Target, a CopY family transcriptional regulator: MVSARRSPGRLEQDVLDCLASSETALSPREVQDRLAGEYAYTTVMTVLSRLLAKGIVVRHRTGRGFSYELPIPLEQVQASVQARRMRQILDSGGDRSGVLARFVTDLTPEDEQVLLRLLSDADRDDEA

Starting antibody Fv, heavy and light chains: VH: EVQLQQSGAELVKPGASVKLSCTASGFDLELTYIHWVKQRPEQGLEWIGRILPENGQTKYDPKFQGKATITADTSSNSAYLQLSSLTSEDTAVYYCSRGFLLKPEDYWGQGTLVTVSA VL: DIQMTQSPSSLSASLGGKVTITCKASQDIYNWLAWYQHKPGKGPRLLIHYASILQPGIPSRFSGSGSGRDYSFSISNLEPEDIATYYCLQHNSLSTFGGGTKLEIK

Here is the predicted structure of the unmutated complex.
């Protein structure tokens, strides 16, 4: 079977799955060991640093090194990070209305229906 | 060990300004959010605002717009809260705390008492 | 701005008992709700985040639950060291503390 040597997202997903299966924060060495040495130590370090910069994981000092963990269940992380980043973008710009207008213009029909439903539910909550 | 060491108590006159400091050890300030929280005597906790030291971006509760200014200095691993035009309503203990994008304030400083008295 | 209504404002209970504190948000906060313990002379202590996730080192007799706008916090098997003021915090949009609950043990 021909497979990609290492797809761009496979290492990141393997690291995330590793952290999700642990009840404790893990060092880069512990992550490497749990991945059966499939990846070099420096490769694991690079991914953990990228995840930390994205806000997907948190890092704690443990003796001379660091340990890493997910702050919330893995299945919630991606949507949560993206939602907070969208809010940061809206908050940092001077033209909130213009940004929103362009975003709405590019919605797929499915996304448009989801958004309309969410806005409709918010209005009903005001009347309850 | 994660610690947030806050500056000492302040006794200040109405109309003055004060700048409080919060120094982190055991973690890099640049990789977290730093929050400031106010507690007046026998009152509850009030969130003032936060800073992301990485890029200096701040957010404030509307009640503190114009009253509070939050800054950070990553080279000294410190954050600061400046309070301006002090009144008796500003007499309170002020806390700094560490948070993350997806995790709220998990470590807090010991608090700094500010007393505003004529 | 999201408003947080915390109930009750004070409560008294017996050692070994159980207490429940509630917080209601003015809109959905999607589990971005934490619970803090605050004792005089100390900084607040995080007990629970994301509505129900226990902070490391916090005893399992502390628990949290809820979703949407309605969240609950409970302490079972009350001990003398549980005398404190407890606060919820929403951090979905900005941050807002509830009004607090003073717990006394008789």
């Amino acid at each position: 079977m021909v497979s990609a040597r290492r797809s761009p997202g496979r290492l990141e997903q393997d690291v995330l799955d590793c952290l999700a299966s642990s009840e404790t924060a893990l060092s880069p060495r512990e992550v490497q060991d749990r991945l059966a040495g499939e990846y070099a130590y420096t490769t694991v370090m690079t991914v953990l640093s990228r995840l930390l910069a994205k806000g997907i994981v948190v890092r704690h000092r443990t003796g001379r090194g660091f340990s890493y963990e997910l702050p919330i269940p893995l299945e919630q992380v991606q949507a949560s990070v993206q939602a907070r980043r969208m809010r940061q973008i809206l908050d940092s710009g001077g033209d909130r209305s213009g940004v929103l207008a362009r975003f709405v213009t590019d919605l797929t029909p499915e996304d448009e229906q989801v958004l309309l439903r969410l806005l409709s539910d918010a209005d009903r909550d005001d009347e309850a | 060990e994660v610690q947030l060491q806050q500056s000492g108590a302040e006794l200040v006159k109405p109309g003055a300004s004060v700048k409080l400091s919060c120094t982190a050890s055991g973690f890099d300030l640049e990789l977290t959010y730093i929050h400031w929280v106010k507690q007046r005597p026998e009152q509850g906790l009030e969130w003032i605002g936060r800073i992301l030291p990485e890029n200096g971006q701040t957010k404030y509760d509307p009640k503190f717009q114009g009253k509070a200014t939050i800054t950070a200095d990553t080279s000294s691993n410190s954050a600061y809260l400046q309070l301006s035009s002090l009144t008796s309503e500003d007499t309170a203990v002020y806390y700094c705390s560490r948070g993350f994008l997806l995790k709220p304030e998990d470590y807090w400083g010991q608090g700094t008492l500010v007393t505003v008295s004529a | 701005d999201i408003q947080m209504t915390q109930s009750p404002s004070s409560l008294s209970a017996s050692l070994g008992g159980k207490v429940t504190i509630t917080c209601k948000a003015s809109q959905d906060i999607y589990n971005w709700l934490a619970w803090y313990q605050h004792k005089p002379g100390k900084g607040p202590r995080l007990l629970i985040h994301y509505a129900s996730i226990l902070q490391p080192g916090i005893p399992s007799r502390f628990s949290g639950s809820g979703s949407g706008r309605d969240y609950s916090f409970s302490i079972s098997n009350l001990e003398p060291e549980d005398i404190a003021t407890y606060y919820c915090l929403q951090h979905n949009s900005l941050s807002t503390f509830g009004g607090g609950t003073k717990l006394e043990i008789k």

The site spans a helical face of the target, including S80, V81, R84, Q88 and D91, the loop from P71 to P73, and strand residues around V58. Heavy CDR-H3 sits at its centre, with light-chain aromatics alongside. Residues are numbered sequentially along each chain.

Every structure and binding effect here is computed, not measured. Each mutant is built on the incumbent, the best design so far, and compared with it.

## Mutant 1

Light H91V alters a CDR-L3 histidine whose backbone hydrogen-bonds to target R84. Predicted affinity is lower, so the starting design stays. No reliable pose emerges. Valine keeps the same backbone groups, but its branched side chain may shift the loop that presents them.

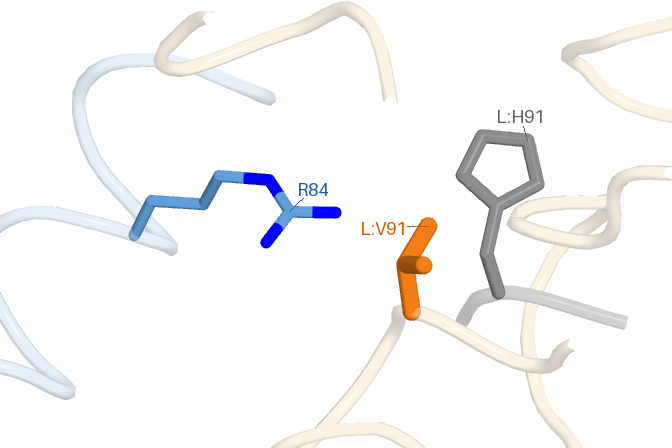
Light H91V beside target R84, with the old side chain gray, the new one orange and target residues blue. These views use one predicted model apiece and draw its polar contacts as dashes; some don't hold up in repeat predictions, and the text doesn't count them.

## Mutant 2

Heavy L102F changes a CDR-H3 leucine nestled against target P71, I72, S80 and V81. The mutant is a far poorer predicted binder, and its placement is uncertain. Phenylalanine is still hydrophobic, so the problem is probably the size or shape of its ring.

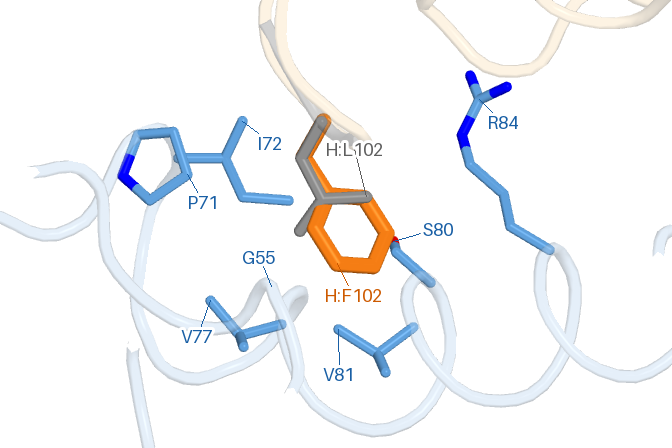
Heavy L102F, overlaid on the incumbent's pose, among target P71, I72, S80 and V81.

## Mutant 3

The swaps are heavy G26W + heavy L102W + light W32E. Heavy G26 grazes target R61, heavy L102 occupies its hydrophobic niche, and light W32 in CDR-L1 lies against target I72, S80 and R84. This scores far below the incumbent, without a dependable pose. Crowding at heavy 102 and loss of the light-chain ring could both contribute.

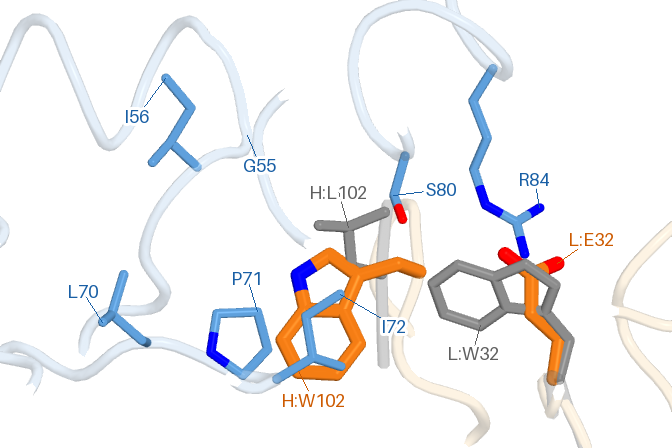
Heavy L102W and light W32E, overlaid on the incumbent's pose, near target P71, I72, S80 and R84.

## Mutant 4

Light Q55H replaces a CDR-L2 glutamine with no stable target contact. Predicted affinity is essentially unchanged, and the swap is not kept. Histidine finds no steady partner either. Hydrogen bonds from light H49 to target P71 and light N92 to target R87 disappear, suggesting that neither is decisive.

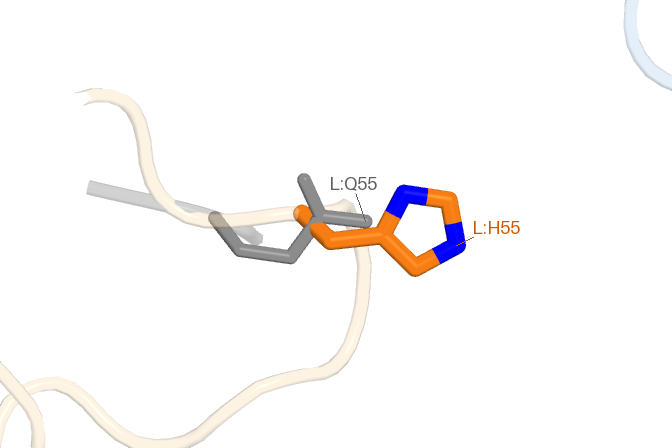
Light Q55H, with no target residue close enough to draw.

## Mutant 5

Here the swaps are heavy Y33T + light W32D + light S93D. Heavy Y33 in CDR-H1 hydrogen-bonds to target Q88, light W32 covers target I72, S80 and R84, and light S93 brushes target R87. A much weaker binder is expected, and the docking is unresolved. Acidic groups near target arginines may not repay the removal of two aromatic rings.

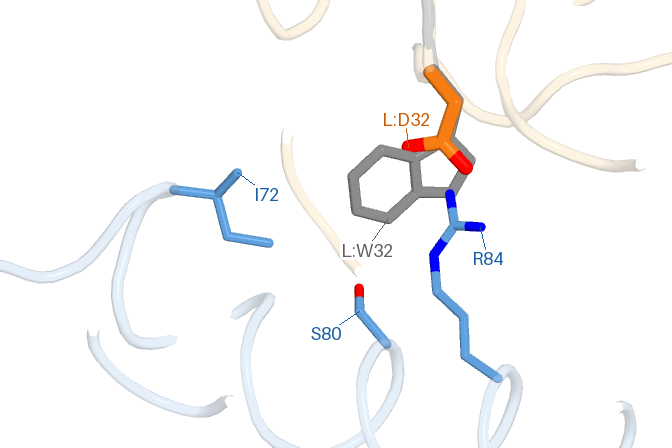
Light W32D, overlaid on the incumbent's pose, beside target I72, S80 and R84.

## Mutant 6

Light Y50I swaps a CDR-L2 tyrosine resting on target I72 and P73. Predicted affinity is far lower, with no trustworthy pose. Flat aromatic rings pack well against proline, and branched isoleucine probably cannot supply that surface.

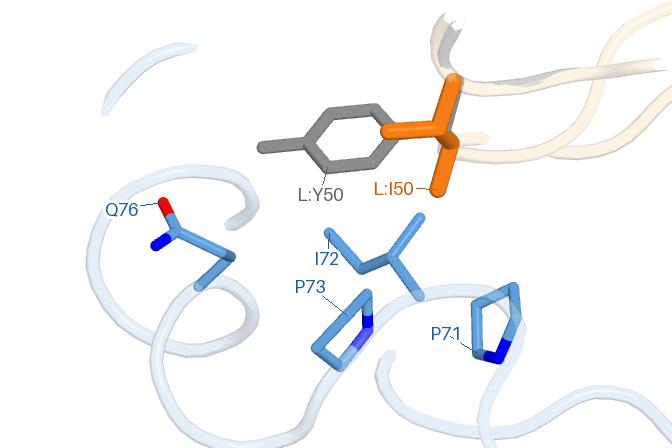
Light Y50I, overlaid on the incumbent's pose, near target I72, P73 and Q76.

## Mutant 7

This mutant combines heavy L31K + heavy F100I + light S93P. Heavy F100 in CDR-H3 leans on target V58, while heavy L31 skims target L52 and R59, and light S93 skims target R87. It scores well below the incumbent and cannot be placed reliably. Proline could distort CDR-L3, or isoleucine could fit badly, but the effects are inseparable.

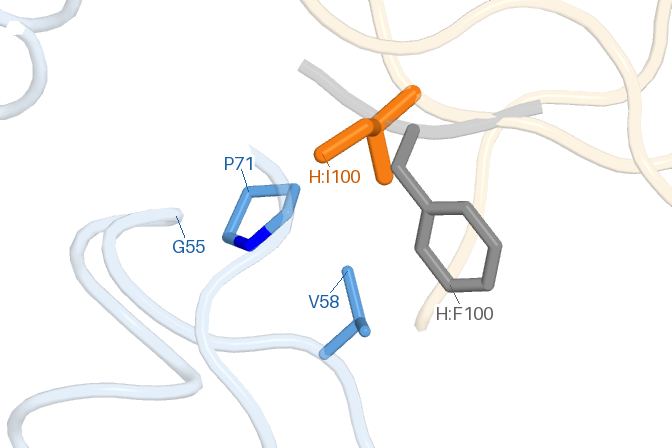
Heavy F100I, overlaid on the incumbent's pose, near target V58 and P71.

## Mutant 8

Heavy L31F + heavy Y33R + light W32K changes a marginal contact with target L52 and R59, the hydrogen bond to target Q88, and the ring over target I72, S80 and R84. The result is a much poorer predicted binder of uncertain pose. Added positive charge facing an arginine-rich helix may compound the lost packing.

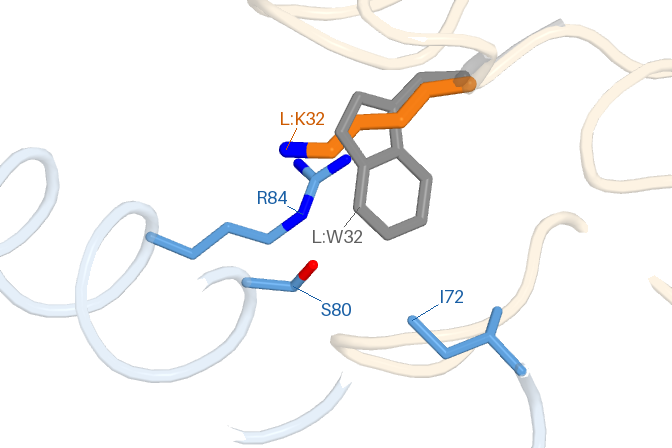
Light W32K, overlaid on the incumbent's pose, beside target I72, S80 and R84.

## Mutant 9

Heavy L101Q alters the CDR-H3 leucine touching target G55, V81 and R84. Predicted affinity is much lower, and no convincing complex forms. A polar amide likely suits valine and the hydrocarbon stem of arginine less well than leucine does.

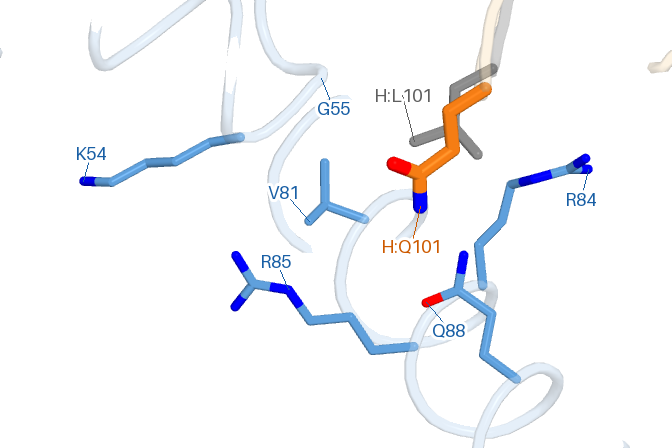
Heavy L101Q among target G55, V81, R84 and Q88.

## Mutant 10

The swaps are heavy Y33F + heavy L101Y + light Y50S. The old residues contact, respectively, target Q88, the target patch around V81, and target I72 and P73. The mutant is expected to be a far weaker binder, its orientation unclear. Both heavy L101 and light Y50 have already proved sensitive alone, so either change might suffice.

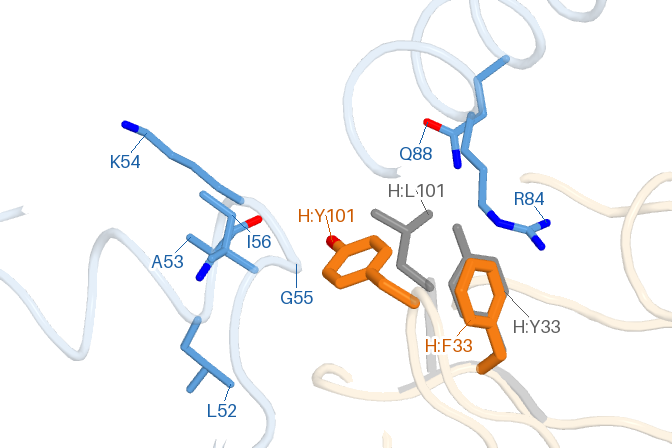
Heavy L101Y and heavy Y33F, overlaid on the incumbent's pose, near target G55, R84 and Q88.

## Mutant 11

In heavy D28I + heavy L101A + light S93L, heavy D28 and light S93 only graze target R59 and R87, respectively, whereas heavy L101 presses on target G55, V81 and R84. This scores far below the incumbent, with no settled pose. Alanine may leave a gap at heavy 101, though it is not tested alone.

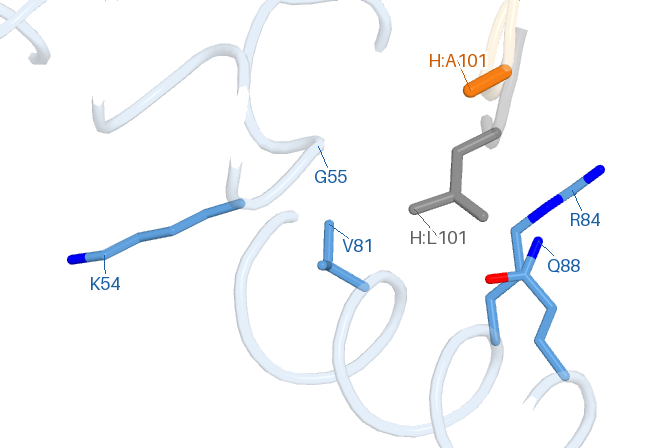
Heavy L101A near target G55, V81 and R84.

## Mutant 12

Next comes heavy K59M + light H49I + light I53L. Heavy K59 in CDR-H2 forms a salt bridge with target D91, framework residue light H49 hydrogen-bonds to the target P71 backbone, and light I53 brushes target P71 to P73. Predicted affinity is far lower and the pose doubtful. Methionine cannot form the salt bridge, one plausible contributor.

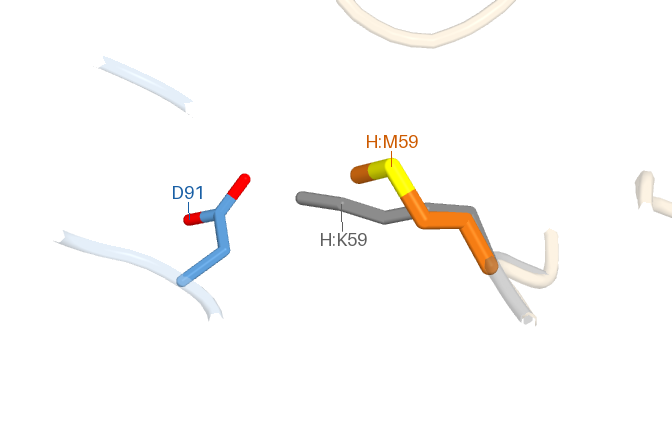
Heavy K59M, overlaid on the incumbent's pose, beside target D91.

## Mutant 13

Heavy F100L replaces the ring lying on target V58. The mutant is a better predicted binder and becomes the incumbent. Leucine keeps that contact, while heavy K103 gains packing against target P71 and heavy L101 leaves target G55. The smaller side chain may let CDR-H3 settle more comfortably.

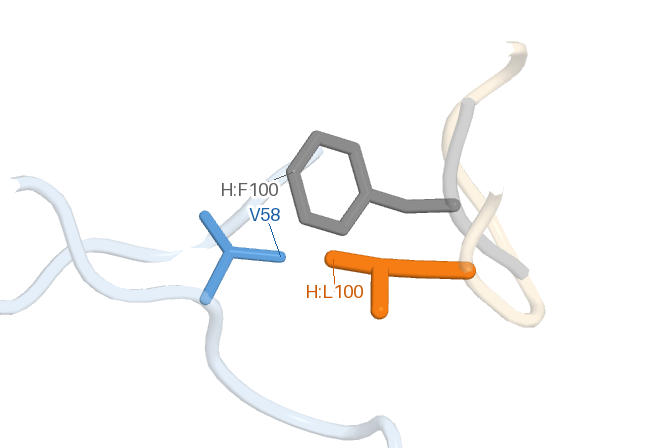
Heavy F100L against target V58.

## Mutant 14

Heavy L102K changes the leucine now enclosed by target P71, I72, V77, S80 and V81. It scores far below the new incumbent and lacks a reliable pose. Burying a charge here is probably costly. Together with the phenylalanine result, this suggests a niche selective for both shape and hydrophobicity.

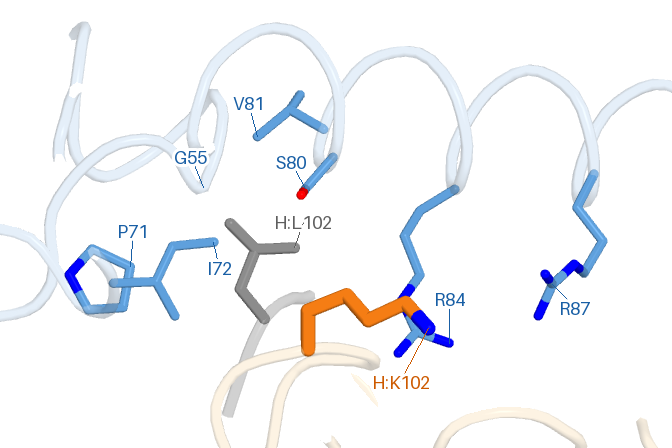
Heavy L102K, overlaid on the incumbent's pose, among target P71, I72, V81 and R84.

## Mutant 15

The swaps are heavy Y33F + light P56F + light S93K. Heavy Y33 hydrogen-bonds to target Q88, light P56 in CDR-L2 touches target H60, and light S93 grazes target R87. Predicted affinity is higher, and all three carry forward.

Light F56 spreads across target A25, H60 and T62, and light H49 gains packing on target P71. Heavy F33 loses the hydrogen bond and only skims target Q88, while light K93 remains marginal. The broader contact at light 56 is a plausible reason, but no mutant isolates it.

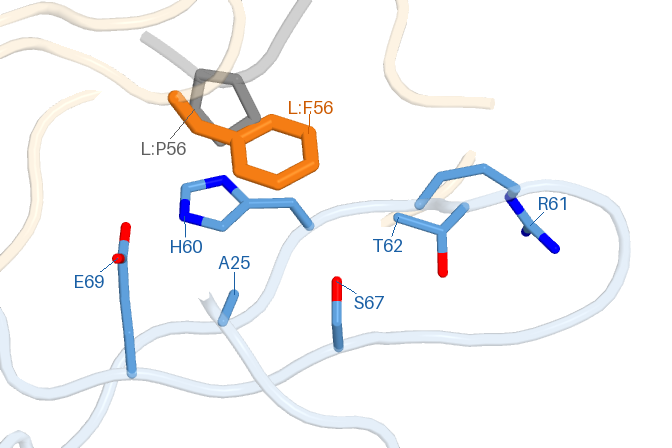
Light P56F near target A25, H60 and T62.

## Mutant 16

This mutant carries heavy Q57E + light W32L + light F56P. Heavy Q57 in CDR-H2 hydrogen-bonds to the target Q88 backbone, light W32 covers target I72, S80 and R84, and light F56 covers target A25, H60 and T62. A much weaker binder is expected, with no secure placement. Two rings go, and glutamate lacks glutamine's side-chain hydrogen-bond donor, so any of the three could matter.

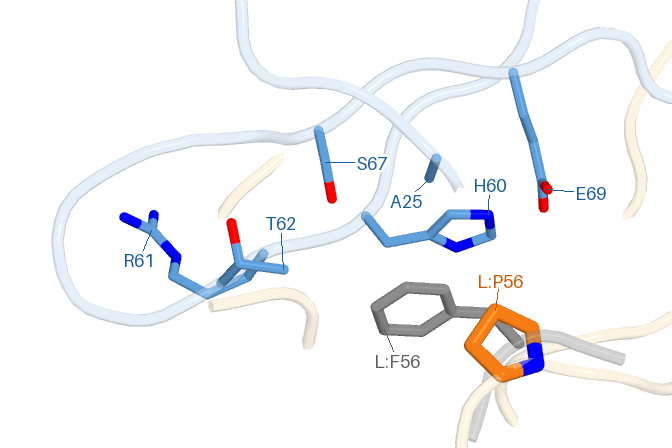
Light F56P, overlaid on the incumbent's pose, near target A25, H60 and T62.

## Mutant 17

Heavy L52F + heavy L100R + heavy L101S replaces leucines that, respectively, brush target Q88, rest on target V58, and pack against target V81 and R84. Predicted affinity is far lower, and the pose is undetermined. Making two neighbouring hydrophobic contacts polar likely undermines CDR-H3.

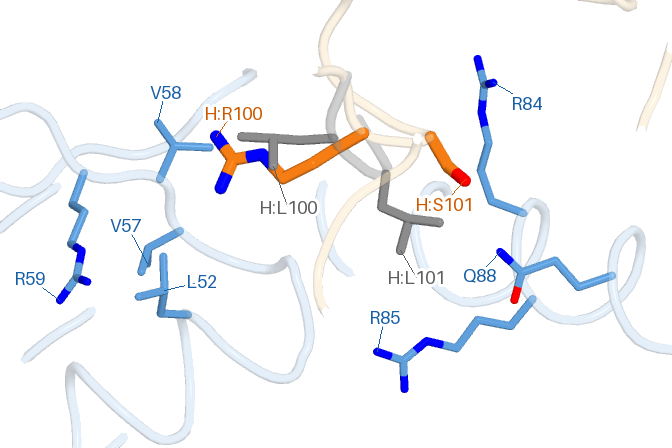
Heavy L101S and heavy L100R, overlaid on the incumbent's pose, near target V58, R59 and R84.

## The final design

Mutant 15 is the best overall, carrying heavy Y33F + heavy F100L + light P56F + light S93K. It is a far better predicted binder than the start, with a confidently modelled interface.

Final sequence: VH: EVQLQQSGAELVKPGASVKLSCTASGFDLELTFIHWVKQRPEQGLEWIGRILPENGQTKYDPKFQGKATITADTSSNSAYLQLSSLTSEDTAVYYCSRGLLLKPEDYWGQGTLVTVSA VL: DIQMTQSPSSLSASLGGKVTITCKASQDIYNWLAWYQHKPGKGPRLLIHYASILQFGIPSRFSGSGSGRDYSFSISNLEPEDIATYYCLQHNKLSTFGGGTKLEIK

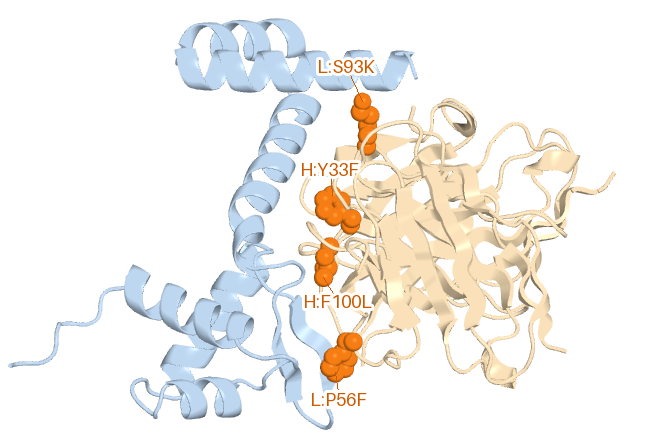
The whole final complex, with the target pale blue, the binder pale orange and side chains that differ from the start as orange spheres.

## What this target wants

The predictions favor three consecutive CDR-H3 leucines: heavy L100 on target V58, heavy L101 on target V81 and R84, and heavy L102 among target P71, I72, S80 and V81. Single swaps argue against phenylalanine at heavy 100 or 102, glutamine at heavy 101 and lysine at heavy 102.

Around this core they favor light-chain aromatics. Light Y50 covers target I72 and P73 and, in the final model, hydrogen-bonds to target Q76. Light W32 lies over target I72, S80 and R84, and light F56 reaches target A25, H60 and T62, though evidence for these two comes only from combined swaps.

The favored design also keeps the heavy K59 salt bridge to target D91, the heavy Q57 hydrogen bond to the target Q88 backbone, and light H91, whose backbone meets target R84. The hydroxyl at heavy 33 appears dispensable. Above all, the predictions advise against putting charge or extra bulk into the leucine core, or trimming the light-chain rings beside it.